# Mutating a nanobody against a KTSC domain-containing protein

The target, a KTSC domain-containing protein from Betaproteobacteria bacterium: MQQKRFSSGAIRTASYKAAEQELELTFNHGGMKLYRSVPAAVWERFCAAPNPASYWEDRIAEEYPERQLAAASKSGARAKLDSLFGAPEDANHKA

The starting nanobody, numbered sequentially along the chain like the target: EVQLVESGGGLVQPGGSLRLSCAASGFTFSEYTHAWFRQAPGKEREFVAESTRRGTLIYGASVVGRFTMSRDDSKNTVYLQMNSLRAEDTAVYYCAATLGIGGDEGYDYWGQGTLVTVSS

Here is the predicted structure of the unmutated complex.
Amino acid sequence: MQQKRFSSGAIRTASYKAAEQELELTFNHGGMKLYRSVPAAVWERFCAAPNPASYWEDRIAEEYPERQLAAASKSGARAKLDSLFGAPEDANHKA
Amino acid sequence: EVQLVESGGGLVQPGGSLRLSCAASGFTFSEYTHAWFRQAPGKEREFVAESTRRGTLIYGASVVGRFTMSRDDSKNTVYLQMNSLRAEDTAVYYCAATLGIGGDEGYDYWGQGTLVTVSS
Repeated sequence: MQQKRFSSGAIRTASYKAAEQELELTFNHGGMKLYRSVPAAVWERFCAAPNPASYWEDRIAEEYPERQLAAASKSGARAKLDSLFGAPEDANHKA
Repeated sequence: EVQLVESGGGLVQPGGSLRLSCAASGFTFSEYTHAWFRQAPGKEREFVAESTRRGTLIYGASVVGRFTMSRDDSKNTVYLQMNSLRAEDTAVYYCAATLGIGGDEGYDYWGQGTLVTVSS
């Protein structure tokens, strides 16, 4: 797992798990976001960006699936996922 | 059909400048993230520059301060202005584009490349 702490801007920390291709961001205002299917090359460019928040907004937030935390503590979570996504994922190859 | 065609490569002396162009067709140019990569003989492909579709620019550490990426939406063309060229900049330069996700490099479409040789 790779980590970076930012000294300014909207993002406080970022953690990347290369084996899972997961990127976790924590924000200075207290929020947290988790993204899936993020290639290591995109992580590296995010870390090198002069403005990481802008890079996140432009290249990550809209282009990679955000993991939904939550919602479903419940027995209906499977049915809800099926109804929301239909035939779920070919996540790595879905355009 | 998406097509990317690079041009502007050539032989240049150290310290010189070149401007590469990448003409894009078959897609809505402004919706794509664009990049330049390069590959020298016997080396792995190296990231050079990226322009996100909203215009955020990222440069590789070996070229920052010397190369400038830009685009002209009216010509569906991205550019790479290369200044203060060095022998180590000798490589085939590739243009790339994506709408999102992409392969391991994060890009789906690649040009065939243009050769830049920096030699005295």

All structures and binding outcomes here are computer predictions rather than measurements.

## Step 1: G100F

The binder's G100, in CDR3, only grazes the target's E63. The predicted effect of G100F on binding is unfavorable, so the starting design remains the running best. The variant has no reliable pose. The loop may lack room for a ring, or need a backbone shape that glycine permits.

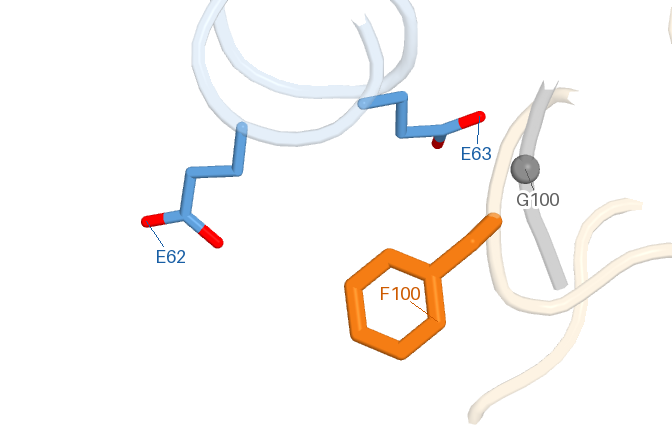
G100F beside the target's E62 and E63, with the old side chain gray, the new one orange and target residues blue. Only one of the repeated predictions is pictured each time, with dashes for its possible hydrogen bonds; the text goes by what most predictions agree on, which may be fewer bonds.

## Step 2: E50F

In CDR2, the binder's E50 forms salt bridges with the target's R45 and R59, and both hydrogen-bonds to and rests against its Y55. Predicted affinity after E50F stands below that of the running best. No dependable pose emerges. Phenylalanine probably leaves the arginines without a countercharge and the tyrosine without a hydrogen-bond partner.

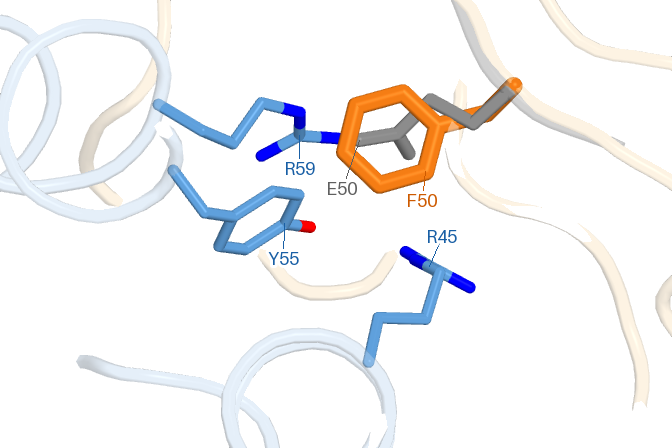
E50F laid onto the earlier pose, with the target's R45, Y55 and R59.

## Step 3: T33R/T56F

The binder's T33, in CDR1, leans on the target's R59, while T56, in CDR2, hydrogen-bonds to the target's D58. Introduced into the running best, T33R/T56F produces a predicted loss in binding. The complex cannot be placed with confidence. The new arginine could repel R59, or the ring could crowd the helix bearing D58; this pair cannot distinguish the two.

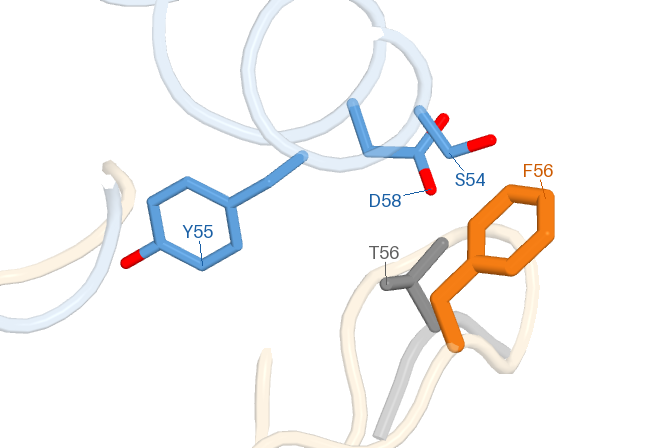
T56F laid onto the earlier pose, with the target's S54, Y55 and D58.

## Step 4: T98G/I101P

Both positions lie in CDR3. T98 brushes the target's R59, and I101 lies against the target's Y64, hydrogen-bonding to it through the backbone. Following T98G/I101P, the binder is expected to bind less tightly. Its pose is uncertain. Proline restricts the backbone and lacks an amide hydrogen, while glycine adds flexibility, so either could disturb the loop.

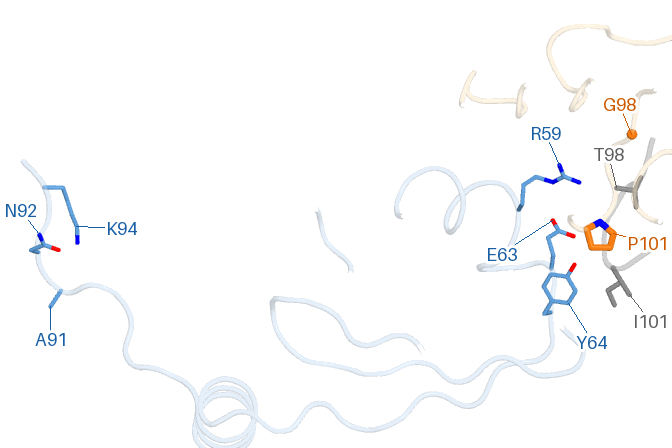
T98G/I101P with target residues including R59, E63 and Y64.

## Step 5: T56V

This mutation alone replaces the binder threonine that hydrogen-bonds to the target's D58. The computed call on T56V is neutral, and the running best is unchanged. Valine has a similar shape but no hydroxyl, so it gives up that bond and instead nestles against the target's S54. The bond appears dispensable, perhaps because the binder's T52 and R54 also engage D58.

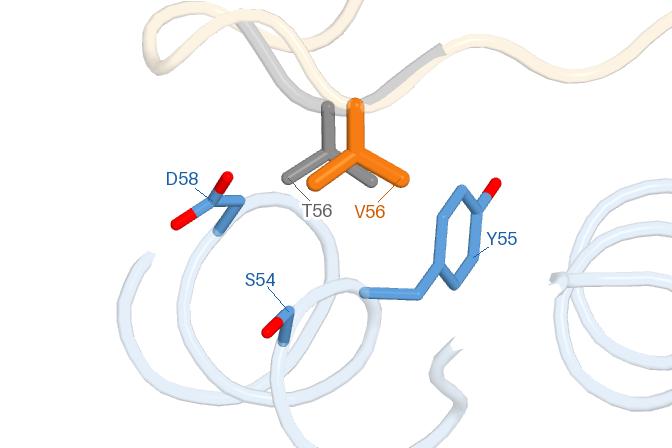
T56V with the target's S54, Y55 and D58.

## Step 6: I58E

The binder's I58, in CDR2, makes nonpolar contact with the target's A49 and Y55. Modelled affinity after I58E falls below that of the running best. There is no trustworthy pose to inspect. A carboxylate pressed against a methyl group and an aromatic ring would probably shed water with little compensation.

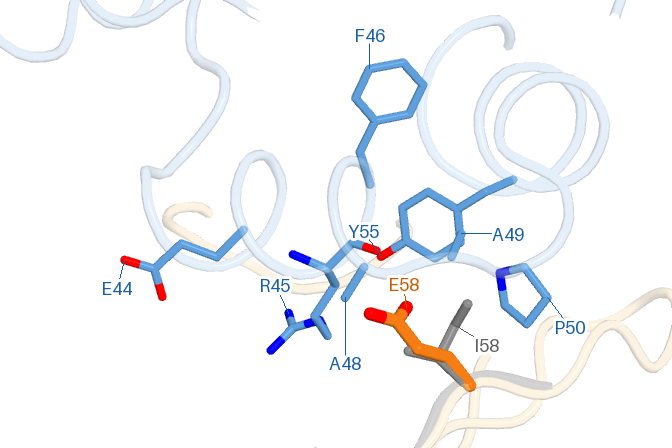
I58E laid onto the earlier pose, with target residues including R45, A48, A49 and Y55.

## Step 7: E50Q

Here the binder glutamate that engages the target's R45, Y55 and R59 becomes its neutral amide. In the running best, E50Q produces a computed loss in binding. The pose is unreliable. Glutamine retains the size and can still hydrogen-bond, so this result, alongside E50F, suggests that the negative charge itself matters.

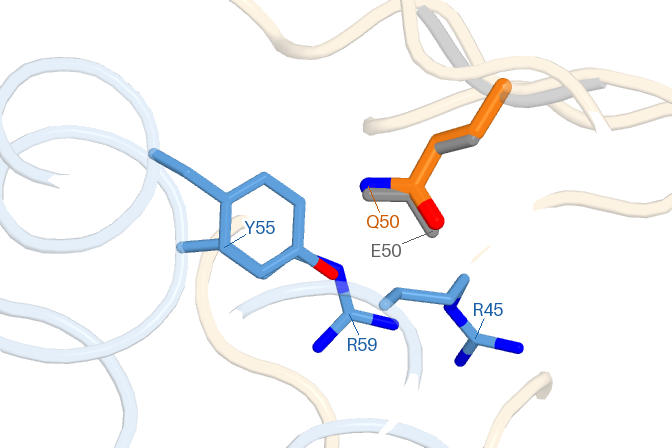
E50Q laid onto the earlier pose, with the target's R45, Y55 and R59.

## Step 8: I58V

This mutation trims one carbon from the binder isoleucine lying against the target's A49 and Y55. Following I58V, the binder is predicted to bind more tightly, and it becomes the running best.

V58 keeps those contacts and also meets the target's R45 and A48. Elsewhere, the binder's T56 now rests against the target's S54 and Y55, and I101 gains a backbone hydrogen bond to the target's E63. A smaller side chain that stays nonpolar, unlike the glutamate in step 6, may let the whole binding face settle closer.

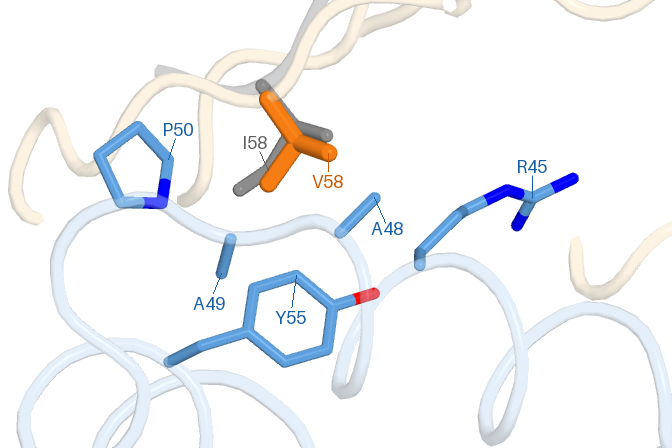
I58V with the target's R45, A48, A49, P50 and Y55.

## Step 9: E105V

In the running best, the CDR3 residue E105 holds the target's R45 through a backbone hydrogen bond and a salt bridge. The predicted effect of E105V is favorable, and it is carried forward alongside I58V.

V105 keeps the backbone bond and loses the salt bridge, so the contacts do not explain the gain. They do suggest that this charge is expendable, possibly because the binder's E50 already pairs with R45.

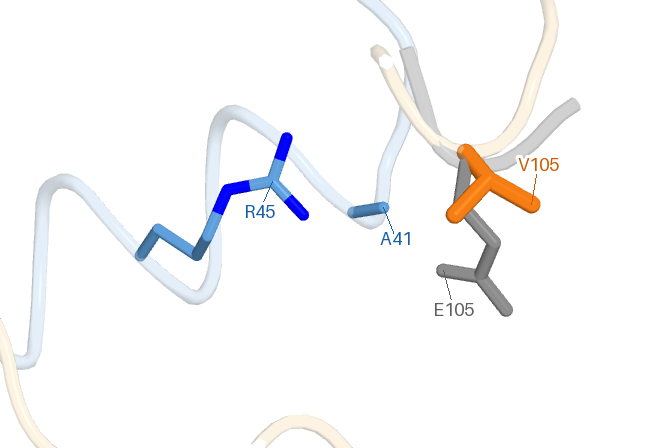
E105V with the target's A41 and R45.

## Step 10: G103N

The binder's G103, in CDR3, makes only glancing contact with the target's P39. Predicted affinity after G103N stands far below that of the running best. N103 lies against the target's P65, but the binder's I101 loses its backbone hydrogen bonds to the target's E63 and Y64, along with its packing against E63. The added side chain seems to shift the loop, trading an anchor for a minor contact.

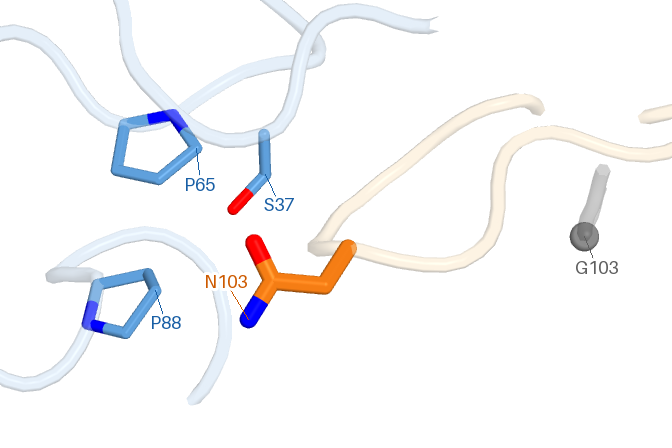
G103N, with the old binder laid onto the new pose, beside the target's S37, P65 and P88.

## Step 11: T33D/Y107E

The binder's T33 sits against the target's R59, and Y107, in CDR3, skims both that arginine and R45. Introduced together, T33D/Y107E produces a large predicted loss in binding. No credible pose results, although acids near arginines look complementary. They might repel the binder's own E50, or losing the tyrosine ring might unsettle CDR3, but neither mutation is isolated.

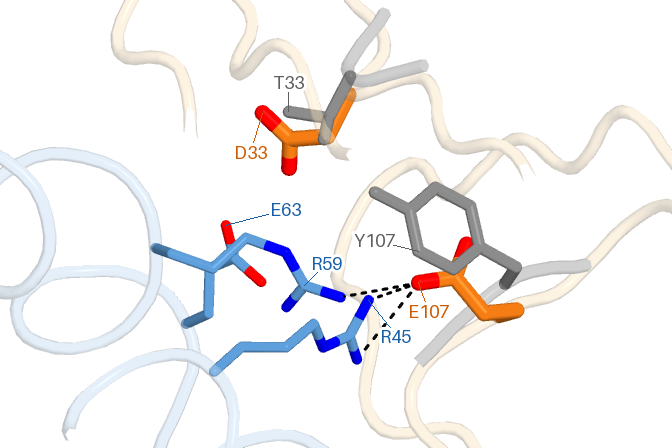
T33D/Y107E with the target's R45, R59 and E63.

## Step 12: G100P

The binder glycine that grazes the target's E63 now becomes proline. Following G100P, the binder is expected to bind far less tightly. Its placement is uncertain. Both phenylalanine and proline add bulk and narrow the available backbone angles, so glycine may be what allows neighboring I101 to reach the target.

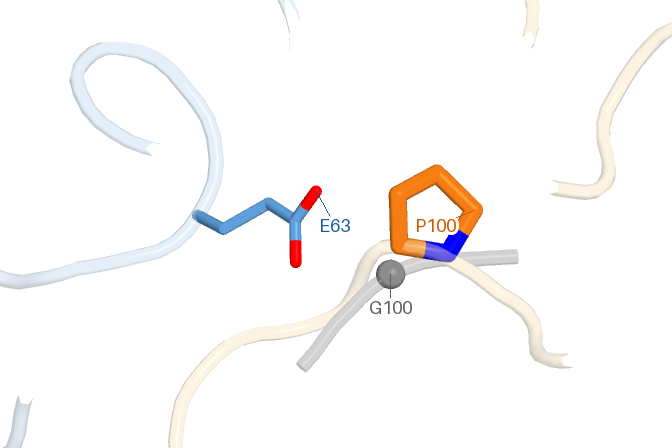
G100P beside the target's E63.

## Step 13: Y107W

This mutation enlarges the binder's aromatic ring at the fringe of the target's R45 and R59. The computed call on Y107W is unfavorable. W107 touches those arginines just as lightly. Meanwhile, the binder's R54 loses its salt bridge to the target's E62, and I101 loses its backbone bond and packing with E63. The larger ring may nudge the binder out of position without adding useful contact.

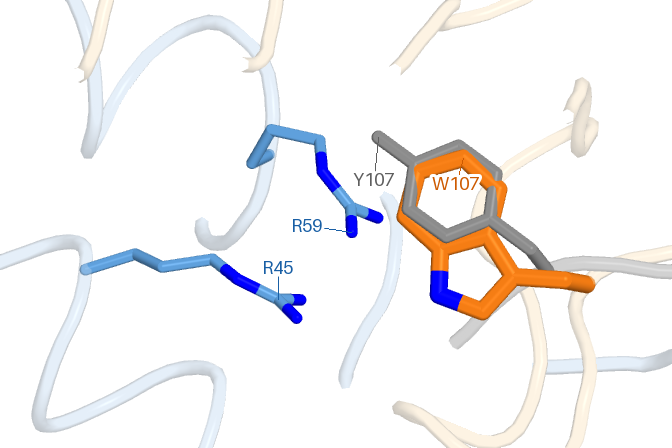
Y107W, with the old binder laid onto the new pose, beside the target's R45 and R59.

## Step 14: T33N/R53G

The binder's T33 contacts the target's R59, and R53, in CDR2, forms a salt bridge with the target's E62. Modelled affinity after T33N/R53G lies far below that of the running best. The binder adopts a different pose, in which neither new residue keeps a consistent hold on the target. Losing the salt bridge is a plausible cause, though the change at position 33 could matter as much.

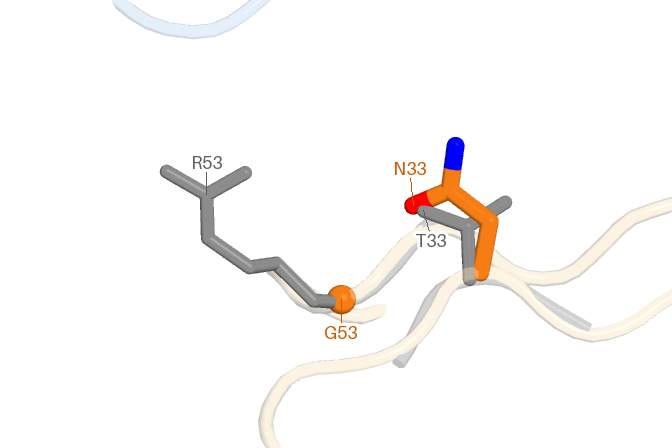
T33N/R53G, with the old binder laid onto the new pose and no target residue near enough to draw.

## Step 15: R54W/I101M

The binder's R54, in CDR2, lies along the target's D58 and forms salt bridges with it and E62. I101 rests against the target's E63 and makes backbone hydrogen bonds to E63 and Y64. In the running best, R54W/I101M produces a large computed loss in binding. No pose is convincing. Tryptophan cannot neutralize the acidic patch, and unbranched methionine may support the loop less well; their shares are unknown.

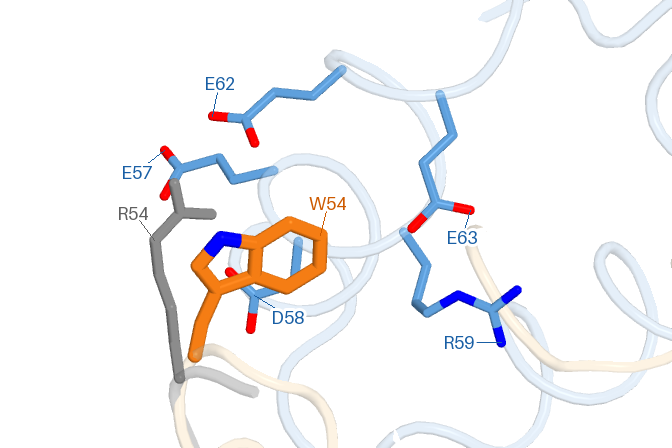
R54W laid onto the earlier pose, with the target's E57, D58, R59, E62 and E63.

## Step 16: R54I/G103F

This pair replaces the binder arginine bridging the target's D58 and E62, and the CDR3 glycine near the target's P39. Following R54I/G103F, the binder is predicted to bind far less tightly. The pose is again unresolved. Losing the positive charge fits step 15, but adding a side chain at position 103 was costly by itself in step 10, so either could be responsible.

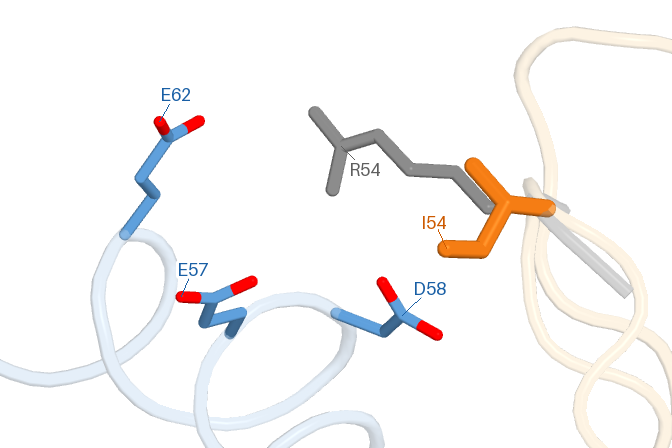
R54I with the target's E57, D58 and E62.

## Step 17: R53K/I101V

The binder's R53 pairs with the target's E62, while I101 contacts the target's E63 and bonds through its backbone to E63 and Y64. The predicted effect of R53K/I101V is favorable, and both mutations join the running best.

K53 preserves the salt bridge. V101 keeps the isoleucine's contacts, adds a backbone hydrogen bond to the target's R59 and lies against Y64. A shorter branched side chain may let the loop approach more closely, although the gain cannot be assigned to either mutation alone.

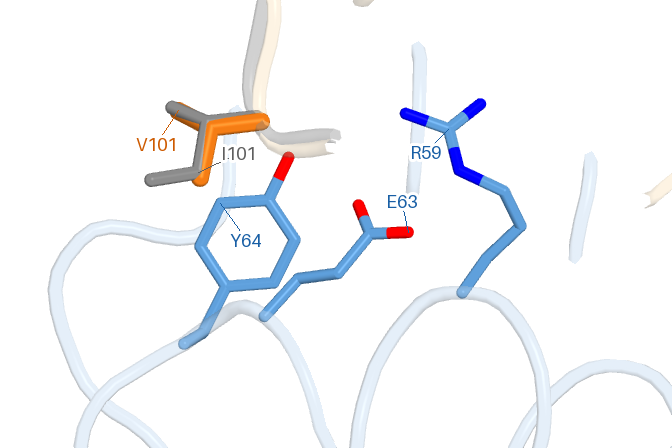
I101V with the target's R59, E63 and Y64.

## The resulting design

The best design overall carries R53K/I58V/I101V/E105V. It is predicted to bind far better than the starting nanobody, with a confidently modelled interface.

Its sequence: EVQLVESGGGLVQPGGSLRLSCAASGFTFSEYTHAWFRQAPGKEREFVAESTKRGTLVYGASVVGRFTMSRDDSKNTVYLQMNSLRAEDTAVYYCAATLGVGGDVGYDYWGQGTLVTVSS

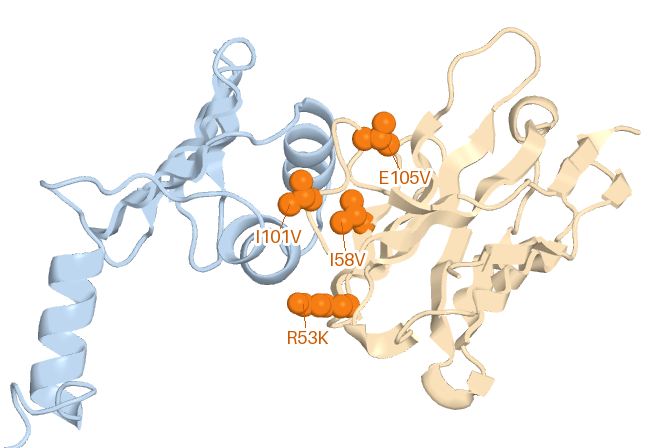
The whole final complex, with the target pale blue, the binder pale orange and side chains that differ from the start as orange spheres.

## What this target wants from a binder

The predictions favor charges placed precisely against a largely helical site. The binder's position 50 needs an acid to engage the target's R45, Y55 and R59, flanked by T33 against R59 and the framework residue F47 against R45. The target's D58 and E62 appear to suit positive residues at binder positions 53 and 54, although these were changed only in paired mutations. The binder's T52 adds a hydrogen bond to D58 and packing along the same helix, while position 56 accepts threonine or valine.

At binder position 58, the predictions favor a small nonpolar side chain against the target's A48, A49 and Y55. CDR3 holds on largely through its backbone, with V101 bonding to the target's R59, E63 and Y64, V105 to R45, and G106 to R59. Keeping the binder's G100 and G103 appears to protect that arrangement.

The predictions argue against neutralizing the binder's E50, putting an acid at 58, replacing either of those glycines or enlarging Y107. Every pair that changed T33 also fared worse, so its threonine is the cautious choice.